Antibody substitutions against an acidic face of an acyl carrier protein

A helical aspartate, ringed by hydrogen bonds from an antibody loop, was the most distinctive residue of the site on this acyl carrier protein from Symmachiella. The structures and binding effects described here were computed, and experiments might show otherwise.

Target: MTREEIYVEMQQALMDVLGLDADEVEPSSRFFHDLQGESIDLLDLSFQCQKKFGIDLKFQNLTTTGFLDTDDAGNLTAASAQRFQTAYPFLDIDQLRSDPSAEGIKNMLTVDALVSMVEHALTAVSAK

Starting antibody Fv: VH: EVQLLESGGGLVQPGGSLRLSCAVSGISVSEVHINWVRQAPGKGLEWIGIIFGGGNTYYATWAKGRFTISRDNSKNTVYLQMNSLRAEDTAVYYCARLLSKSLKYKPFALWGQGTLVTVSS VL: DIQMTQSPSSVSASVGDRVTITCQSSPSDVNLVASWYQQKPGKAPKLLIYETSTLQSGVPSRFSGSGSGTDFTLTISSLQPEDFATYYCGGTSYRGRFITFGGGTKVEIK

A model of the two together, with the target as the first chain:
Amino acid sequence: MTREEIYVEMQQALMDVLGLDADEVEPSSRFFHDLQGESIDLLDLSFQCQKKFGIDLKFQNLTTTGFLDTDDAGNLTAASAQRFQTAYPFLDIDQLRSDPSAEGIKNMLTVDALVSMVEHALTAVSAK
Amino acid sequence: EVQLLESGGGLVQPGGSLRLSCAVSGISVSEVHINWVRQAPGKGLEWIGIIFGGGNTYYATWAKGRFTISRDNSKNTVYLQMNSLRAEDTAVYYCARLLSKSLKYKPFALWGQGTLVTVSS
Amino acid sequence: DIQMTQSPSSVSASVGDRVTITCQSSPSDVNLVASWYQQKPGKAPKLLIYETSTLQSGVPSRFSGSGSGTDFTLTISSLQPEDFATYYCGGTSYRGRFITFGGGTKVEIK
């Protein structure tokens, strides 16, 4: 699938999970802040995407996995940064460094980020 | 301007089948969420089900199994297939669109004018 | 078994009267949020209020909604001639996957 095809399917999934019209979903829209998503909706989105794409991808892992270890100065530790970059090489680690908090991670979860997660997962399945 | 227009109502015998149409204009059916609601003569409103823009459907418990919502994007039309019809299915059938806002609990903002189905022996 | 129980079923009122209509959702462990609709004979319903208390665009301010938990109220502060109609509450579930209506309240001229 092309990235554009993944976006269209993601938009449709978001519309059905959140009850949004198509024009309410844009690549820069943040799932929690802009689309008013909640944790239960992110689980539902993972389920819908498993059906649409045939992948086992849990979007909620971004927000529930421990990427937020900080040193005494409040900076993200190298270990946390490495775990994050290994799991999400397509996301901007400098954005996380600028706000290493639960809210900072939530702000990284845009529609574009969701599409990148699906694209990355589909590439991994194809390579097997 | 977005508009909804129901059609396909009429007289049908008990045990029969009928397919209603909801023609959508001014927007694509794949961009919005369309519900079916019915109203028996002199009675209240009764929700049947919804088709979301992404294609997922949900139904009232009583409708599941007898009624099916579908759509044809090329005709910009939502359908209600009704099977094993009974006298109590006699009603005006409306299609209705959810309000276009980022809300968690969406109401019906736009309704068609309805189409009458009479199930009579 | 998810229901909106609406009362009264009818009310006889005069122009200028305050009219109050109530709905109660059940069972109490299902979270429904009220919307309110006006219907005149031979016409489709018209949305008045959504998310318990938010007025739809173009609806007169004499209409108001309130409620919390399972109990919801529509109030018409000063009834006008055009307000004689049947009113329905609608209960919507999270993200609109299940909807149910109250039985309706007919507001008639006294």

Numbering is sequential along each chain. Antibody residues carry the prefix VH or VL, and all others belong to the target.

The aspartate, Asp16, met CDR-H2. CDR-H1 lay against Met15, Gly19, Leu20 and Ala22, CDR-H3 reached Asp21, Glu24 and Glu38, and CDR-L3 engaged Asp41 and Asp44. Each design was built from the best design so far and compared with it.

VL p.Tyr94Asp + p.Arg95Thr, in CDR-L3, was predicted to impair binding severely. VL Tyr94 had packed against Asp41 and hydrogen-bonded to it, while VL Arg95 had formed a salt bridge with Asp41 and bonded to the backbone of Leu18 and Gln36. The variant could not be placed reliably. Removing a positive charge and adding a negative one probably suited this acidic patch poorly.

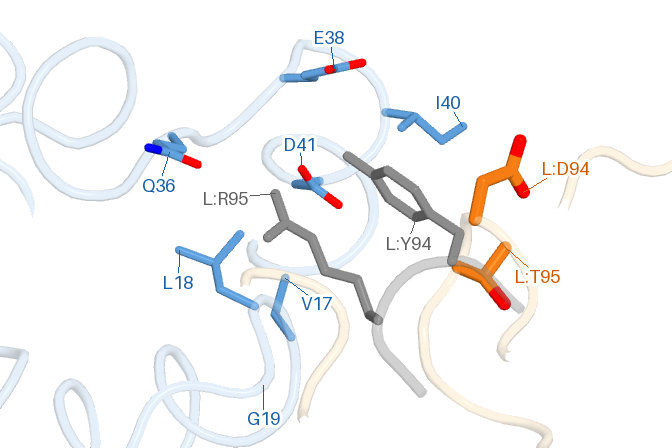
VL p.Tyr94Asp + p.Arg95Thr overlaid on the earlier pose near Leu18, Gln36 and Asp41, with old side chains gray, new ones orange and target residues blue. Here and below, any dashes link polar atoms that lie close in one sampled model; only those that persist from model to model count as bonds in the text.

VH p.Gly54Ser + p.Gly55Asn, in CDR-H2, ranked lower. Both glycines had bonded to Asp16 through their backbones. VH Ser54 still bonded to Asp16, but VH Asn55 made no stable contact, and neighboring VH Asn56 lost its backbone bond and packing there. The added side chains may have distorted the turn around the carboxylate.

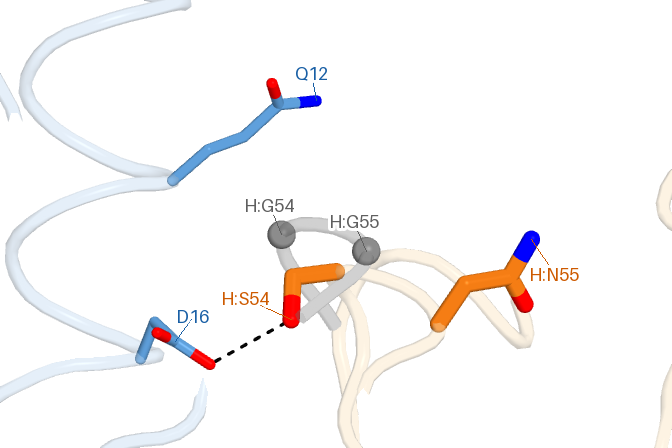
VH p.Gly54Ser + p.Gly55Asn beside Gln12 and Asp16.

VH p.Gly53Ile, in the same loop, was strongly disfavored by the calculation. The glycine had only grazed Met15 and Asp16, yet its replacement left no dependable pose. A position with little contact can still lack room for a side chain, or need the backbone freedom of glycine.

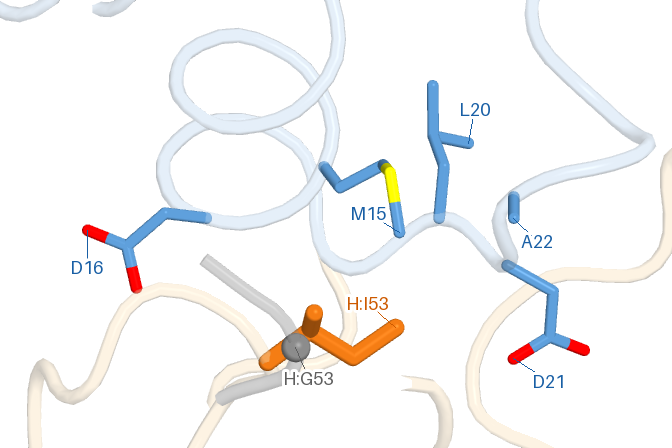
VH p.Gly53Ile near Met15, Asp16 and Leu20.

VH p.Gly53Asn + p.Leu103Glu was predicted to bind much more weakly, and its placement was uncertain. VH Leu103, in CDR-H3, had only brushed Leu18. Either crowding in CDR-H2 or an extra carboxylate near an acidic surface could have been responsible.

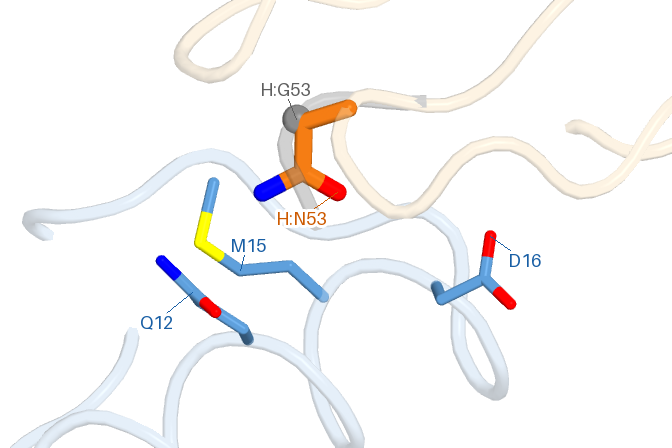
VH p.Gly53Asn beside Gln12, Met15 and Asp16.

VH p.Gly54Asp ranked far lower. The glycine's backbone had bonded to Asp16, and no reliable complex emerged without it. Aspartate plausibly both disturbed the turn and repelled Asp16. The starting antibody remained the best design so far.

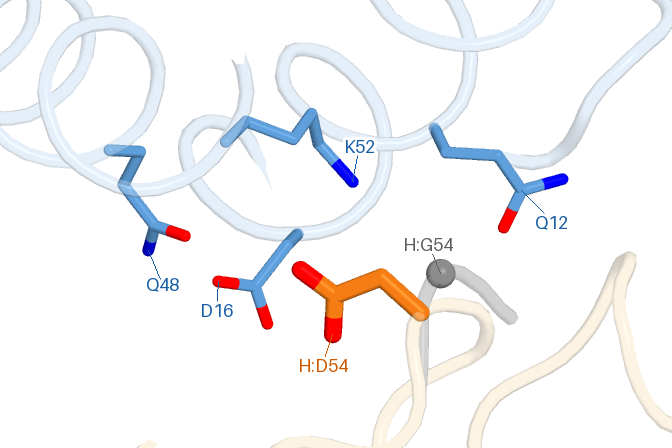
VH p.Gly54Asp near Gln12, Asp16 and Gln48.

VH p.Ser102Lys, in CDR-H3, was predicted to improve binding and was carried forward. The serine had hydrogen-bonded to Glu24, whereas the lysine packed against Leu20 and Glu24. No salt bridge appeared, so the benefit probably came from its long aliphatic stem, perhaps helped by a positive charge near an acidic surface.

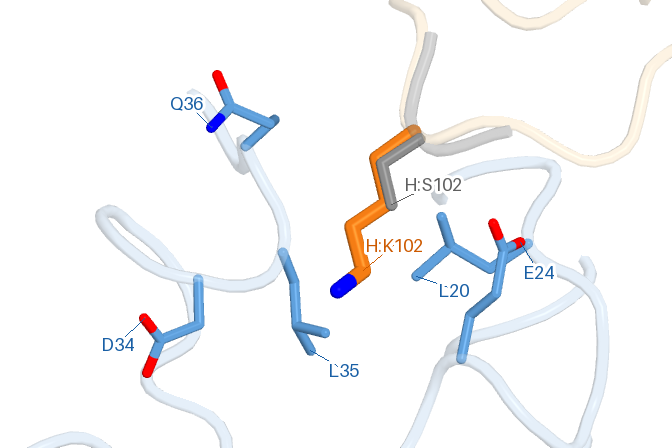
VH p.Ser102Lys among Leu20, Glu24 and Leu35.

VH p.Phe52Ser, in CDR-H2, was predicted to be highly deleterious. The phenyl ring had rested against Asp16, and the serine variant had no well-defined pose. Serine was presumably too small to replace that surface or to brace the loop.

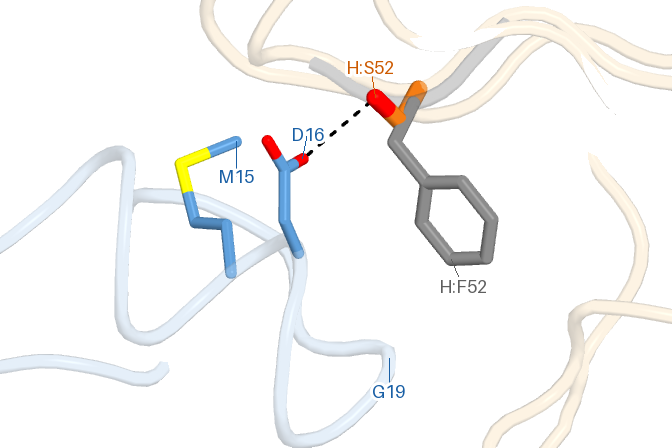
VH p.Phe52Ser near Met15, Asp16 and Gly19.

VL p.Arg95Tyr ranked much lower and gave no trustworthy pose. Arginine had lain along Leu18 while reaching both Asp41 and the target backbone. Tyrosine offers bulk but no charge and fewer hydrogen-bond donors, which suggested that size alone was insufficient here.

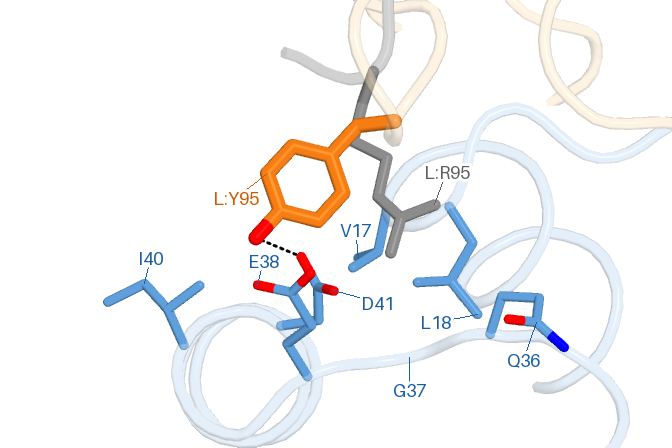
VL p.Arg95Tyr near Leu18, Gln36 and Asp41.

VH p.Lys101Gly, in CDR-H3, was favored by the calculation and joined VH Lys102 in the best design so far. The lysine had made only marginal contact with Glu24, whereas the glycine bonded to it through its backbone. VH Ser100 lost its bond to Asp21, and VH Lys102 its packing on Glu24. Flexibility that let the main chain approach Glu24 apparently outweighed these losses and the missing charge.

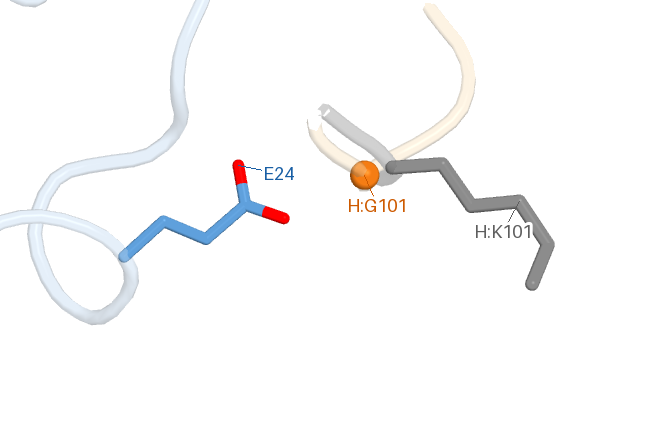
VH p.Lys101Gly beside Glu24.

VL p.Tyr94Lys was predicted to weaken binding greatly. The lysine formed a salt bridge with Glu38, but the tyrosine's packing on Ile40 and Asp41 and its bond to Asp41 were gone. Several CDR-H3 packing contacts also disappeared. The new ion pair seemed a poor exchange for a well-seated ring.

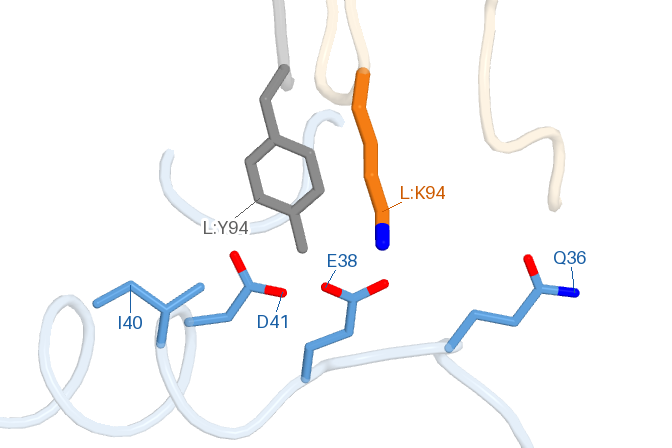
VL p.Tyr94Lys among Glu38, Ile40 and Asp41.

VH p.His33Ser + p.Gly54Arg was heavily disfavored, with no reliable placement. VH His33, in CDR-H1, had covered Met15, Gly19 and Leu20 and bonded to the Leu20 backbone. Serine could hardly fill that space, and arginine may have crowded the turn at Asp16 despite its complementary charge. Their separate effects were unresolved.

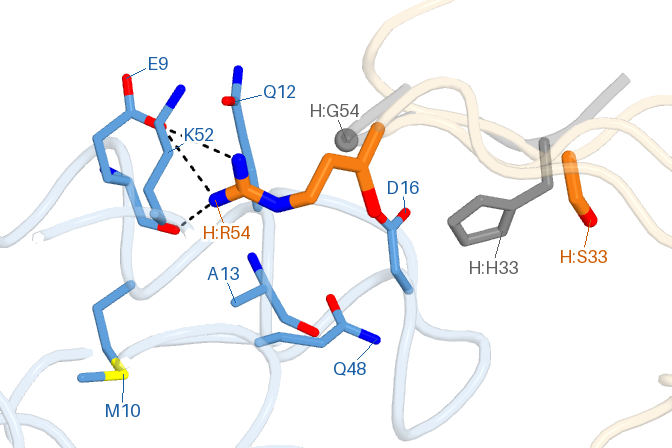
VH p.His33Ser + p.Gly54Arg, with Gln12, Asp16 and Gln48 among the residues drawn.

VH p.Glu31Ser + p.Leu103Phe was predicted to bind more tightly, and both substitutions were kept. VH Ser31, in CDR-H1, retained the main-chain bond to Ala22 but lost the glutamate's packing. VH Phe103 only skimmed Leu18, as leucine had, while VH Lys102 regained its packing on Glu24. These contacts explained little. Shedding a negative charge may have helped, but neither substitution was tested alone.

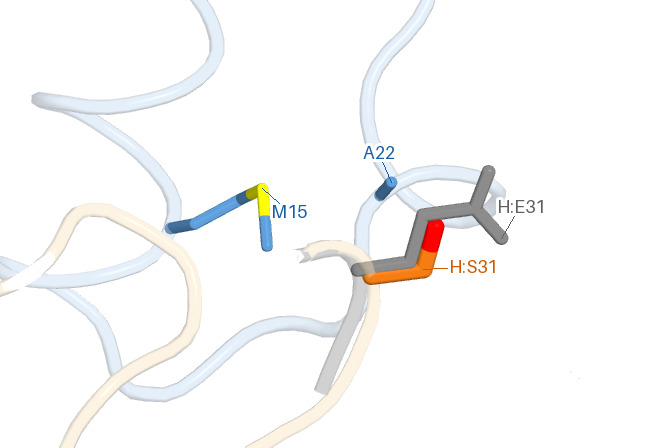
VH p.Glu31Ser near Met15 and Ala22.

VH p.Gly53Asp was predicted to impair binding sharply. Like isoleucine and asparagine at this position beside Met15 and Asp16, aspartate left the pose uncertain. Similar results with nonpolar, polar and charged residues pointed to a constraint of space or backbone shape.

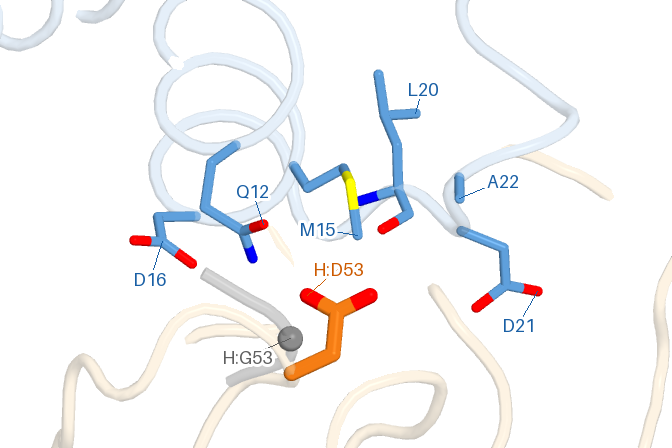
VH p.Gly53Asp near Met15, Asp16 and Asp21.

VL p.Arg97Gly, in CDR-L3, ranked far lower. The arginine had paired with Asp44 and bonded to the backbone of Asp16 and Val17. Glycine made no lasting contact, and the antibody adopted a different pose, suggesting that the arginine had helped fix its orientation.

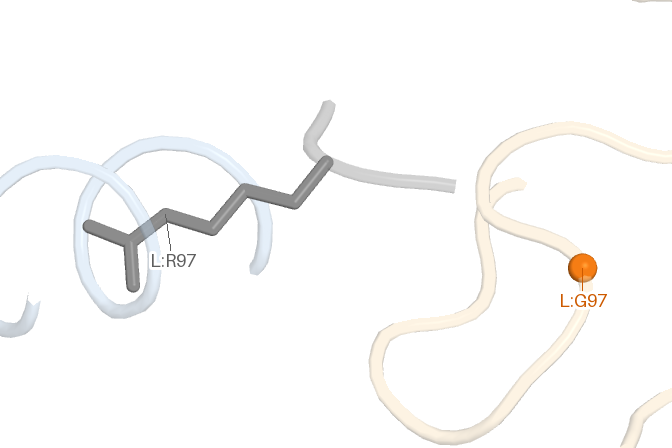
VL p.Arg97Gly, with the earlier antibody overlaid on the new pose and no target residue close enough to draw.

VH p.Asn56Tyr + p.Lys106Pro was predicted to be strongly deleterious. VH Tyr56 kept the backbone bond to Asp16 and reached Gln48, but lacked the asparagine's side-chain bond. In CDR-H3, proline gave up the lysine's packing and hydrogen bond at Gly19. VH Phe103 gained contacts with Leu20, Glu24 and Leu35, while VH Gly101 and VH Lys102 released Glu24. New packing apparently could not offset the lost polar contacts.

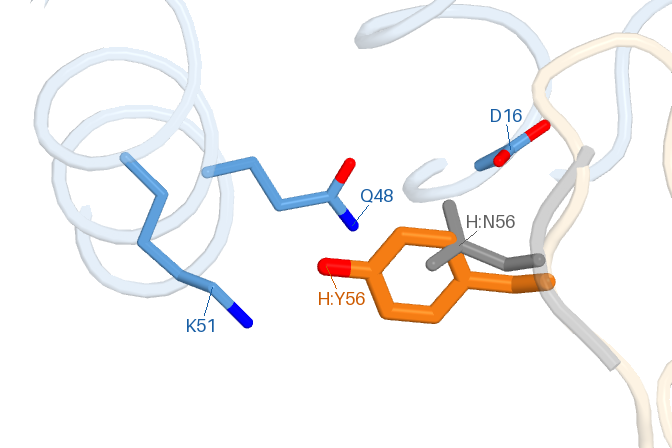
VH p.Asn56Tyr near Asp16, Gln48 and Lys51.

VH p.Gly101Tyr was predicted to bind far more weakly. The glycine's backbone bond to Glu24 gave way to a glancing contact. VH Ser100 and VH Lys102 bonded to Glu24 instead, but CDR-H1 lost contacts with Gly19, Leu20 and Ala22. As with the original lysine, a large side chain here seemed to hinder the fit.

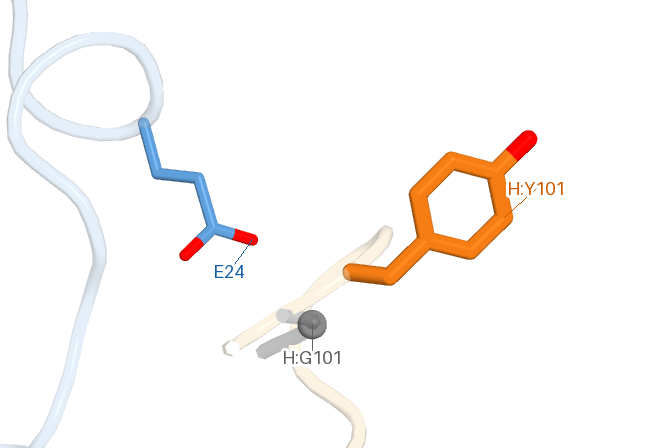
VH p.Gly101Tyr beside Glu24.

VH p.His33Leu + p.Lys102Phe ranked much lower. The histidine had spanned Met15, Gly19 and Leu20, and the lysine had lain across Leu20, Glu24 and Leu35. Neither replacement held a stable contact, the pose shifted, and VH Gly55 lost its bond to Asp16. Hydrophobicity alone seemed inadequate for this partly polar surface, although either substitution could have caused the decline.

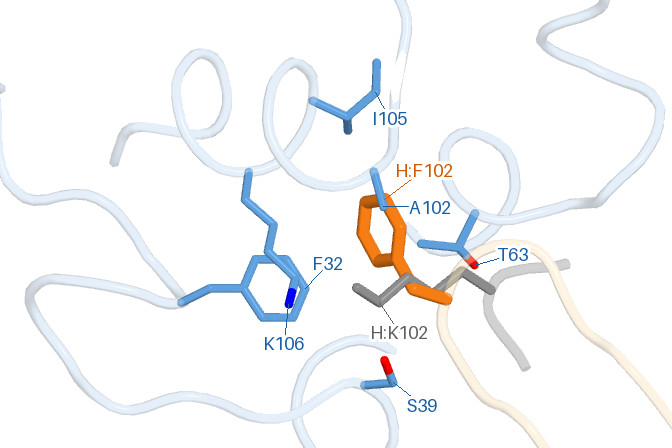
VH p.Lys102Phe, with the earlier antibody overlaid on the new pose, near Phe32, Ser39 and Thr63.

The best design overall carried VH p.Glu31Ser + p.Lys101Gly + p.Ser102Lys + p.Leu103Phe. It ranked far higher than the starting antibody, and its interface was modelled with confidence.

Its sequence: VH: EVQLLESGGGLVQPGGSLRLSCAVSGISVSSVHINWVRQAPGKGLEWIGIIFGGGNTYYATWAKGRFTISRDNSKNTVYLQMNSLRAEDTAVYYCARLLSGKFKYKPFALWGQGTLVTVSS VL: DIQMTQSPSSVSASVGDRVTITCQSSPSDVNLVASWYQQKPGKAPKLLIYETSTLQSGVPSRFSGSGSGTDFTLTISSLQPEDFATYYCGGTSYRGRFITFGGGTKVEIK

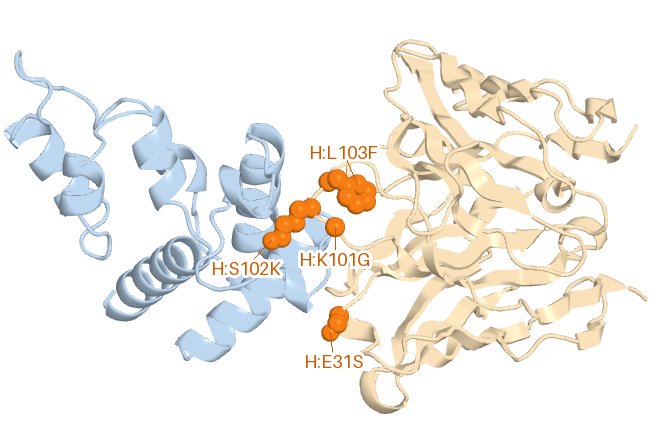
The final complex, with the target pale blue, the antibody pale orange and side chains that differ from the start as orange spheres.

The predictions favored an intact CDR-H2 around Asp16, with an aromatic ring at VH 52, glycines at VH 53 to 55 and asparagine at VH 56. In CDR-L3 they favored tyrosine at VL 94 against Ile40 and Asp41, and arginines at VL 95 and VL 97 that joined Asp41 and Asp44 to the target backbone. VH His33 covered the Met15 to Leu20 stretch, supported by VH Lys106 at Gly19, although neither was changed alone. VH Arg97 and VH Lys104 paired with Asp21 and Glu38 but were never varied.

The predicted gains came from glycine at VH 101 to approach Glu24, lysine at VH 102 to lie across Leu20, and VH Ser31 with VH Phe103 as a pair. The calculations disfavored added acidic residues, side chains in the glycine turn, bulk at VH 101 and loss of the CDR-L3 arginines. Even on this acidic target, positive charge was favored only where the side chain also fitted.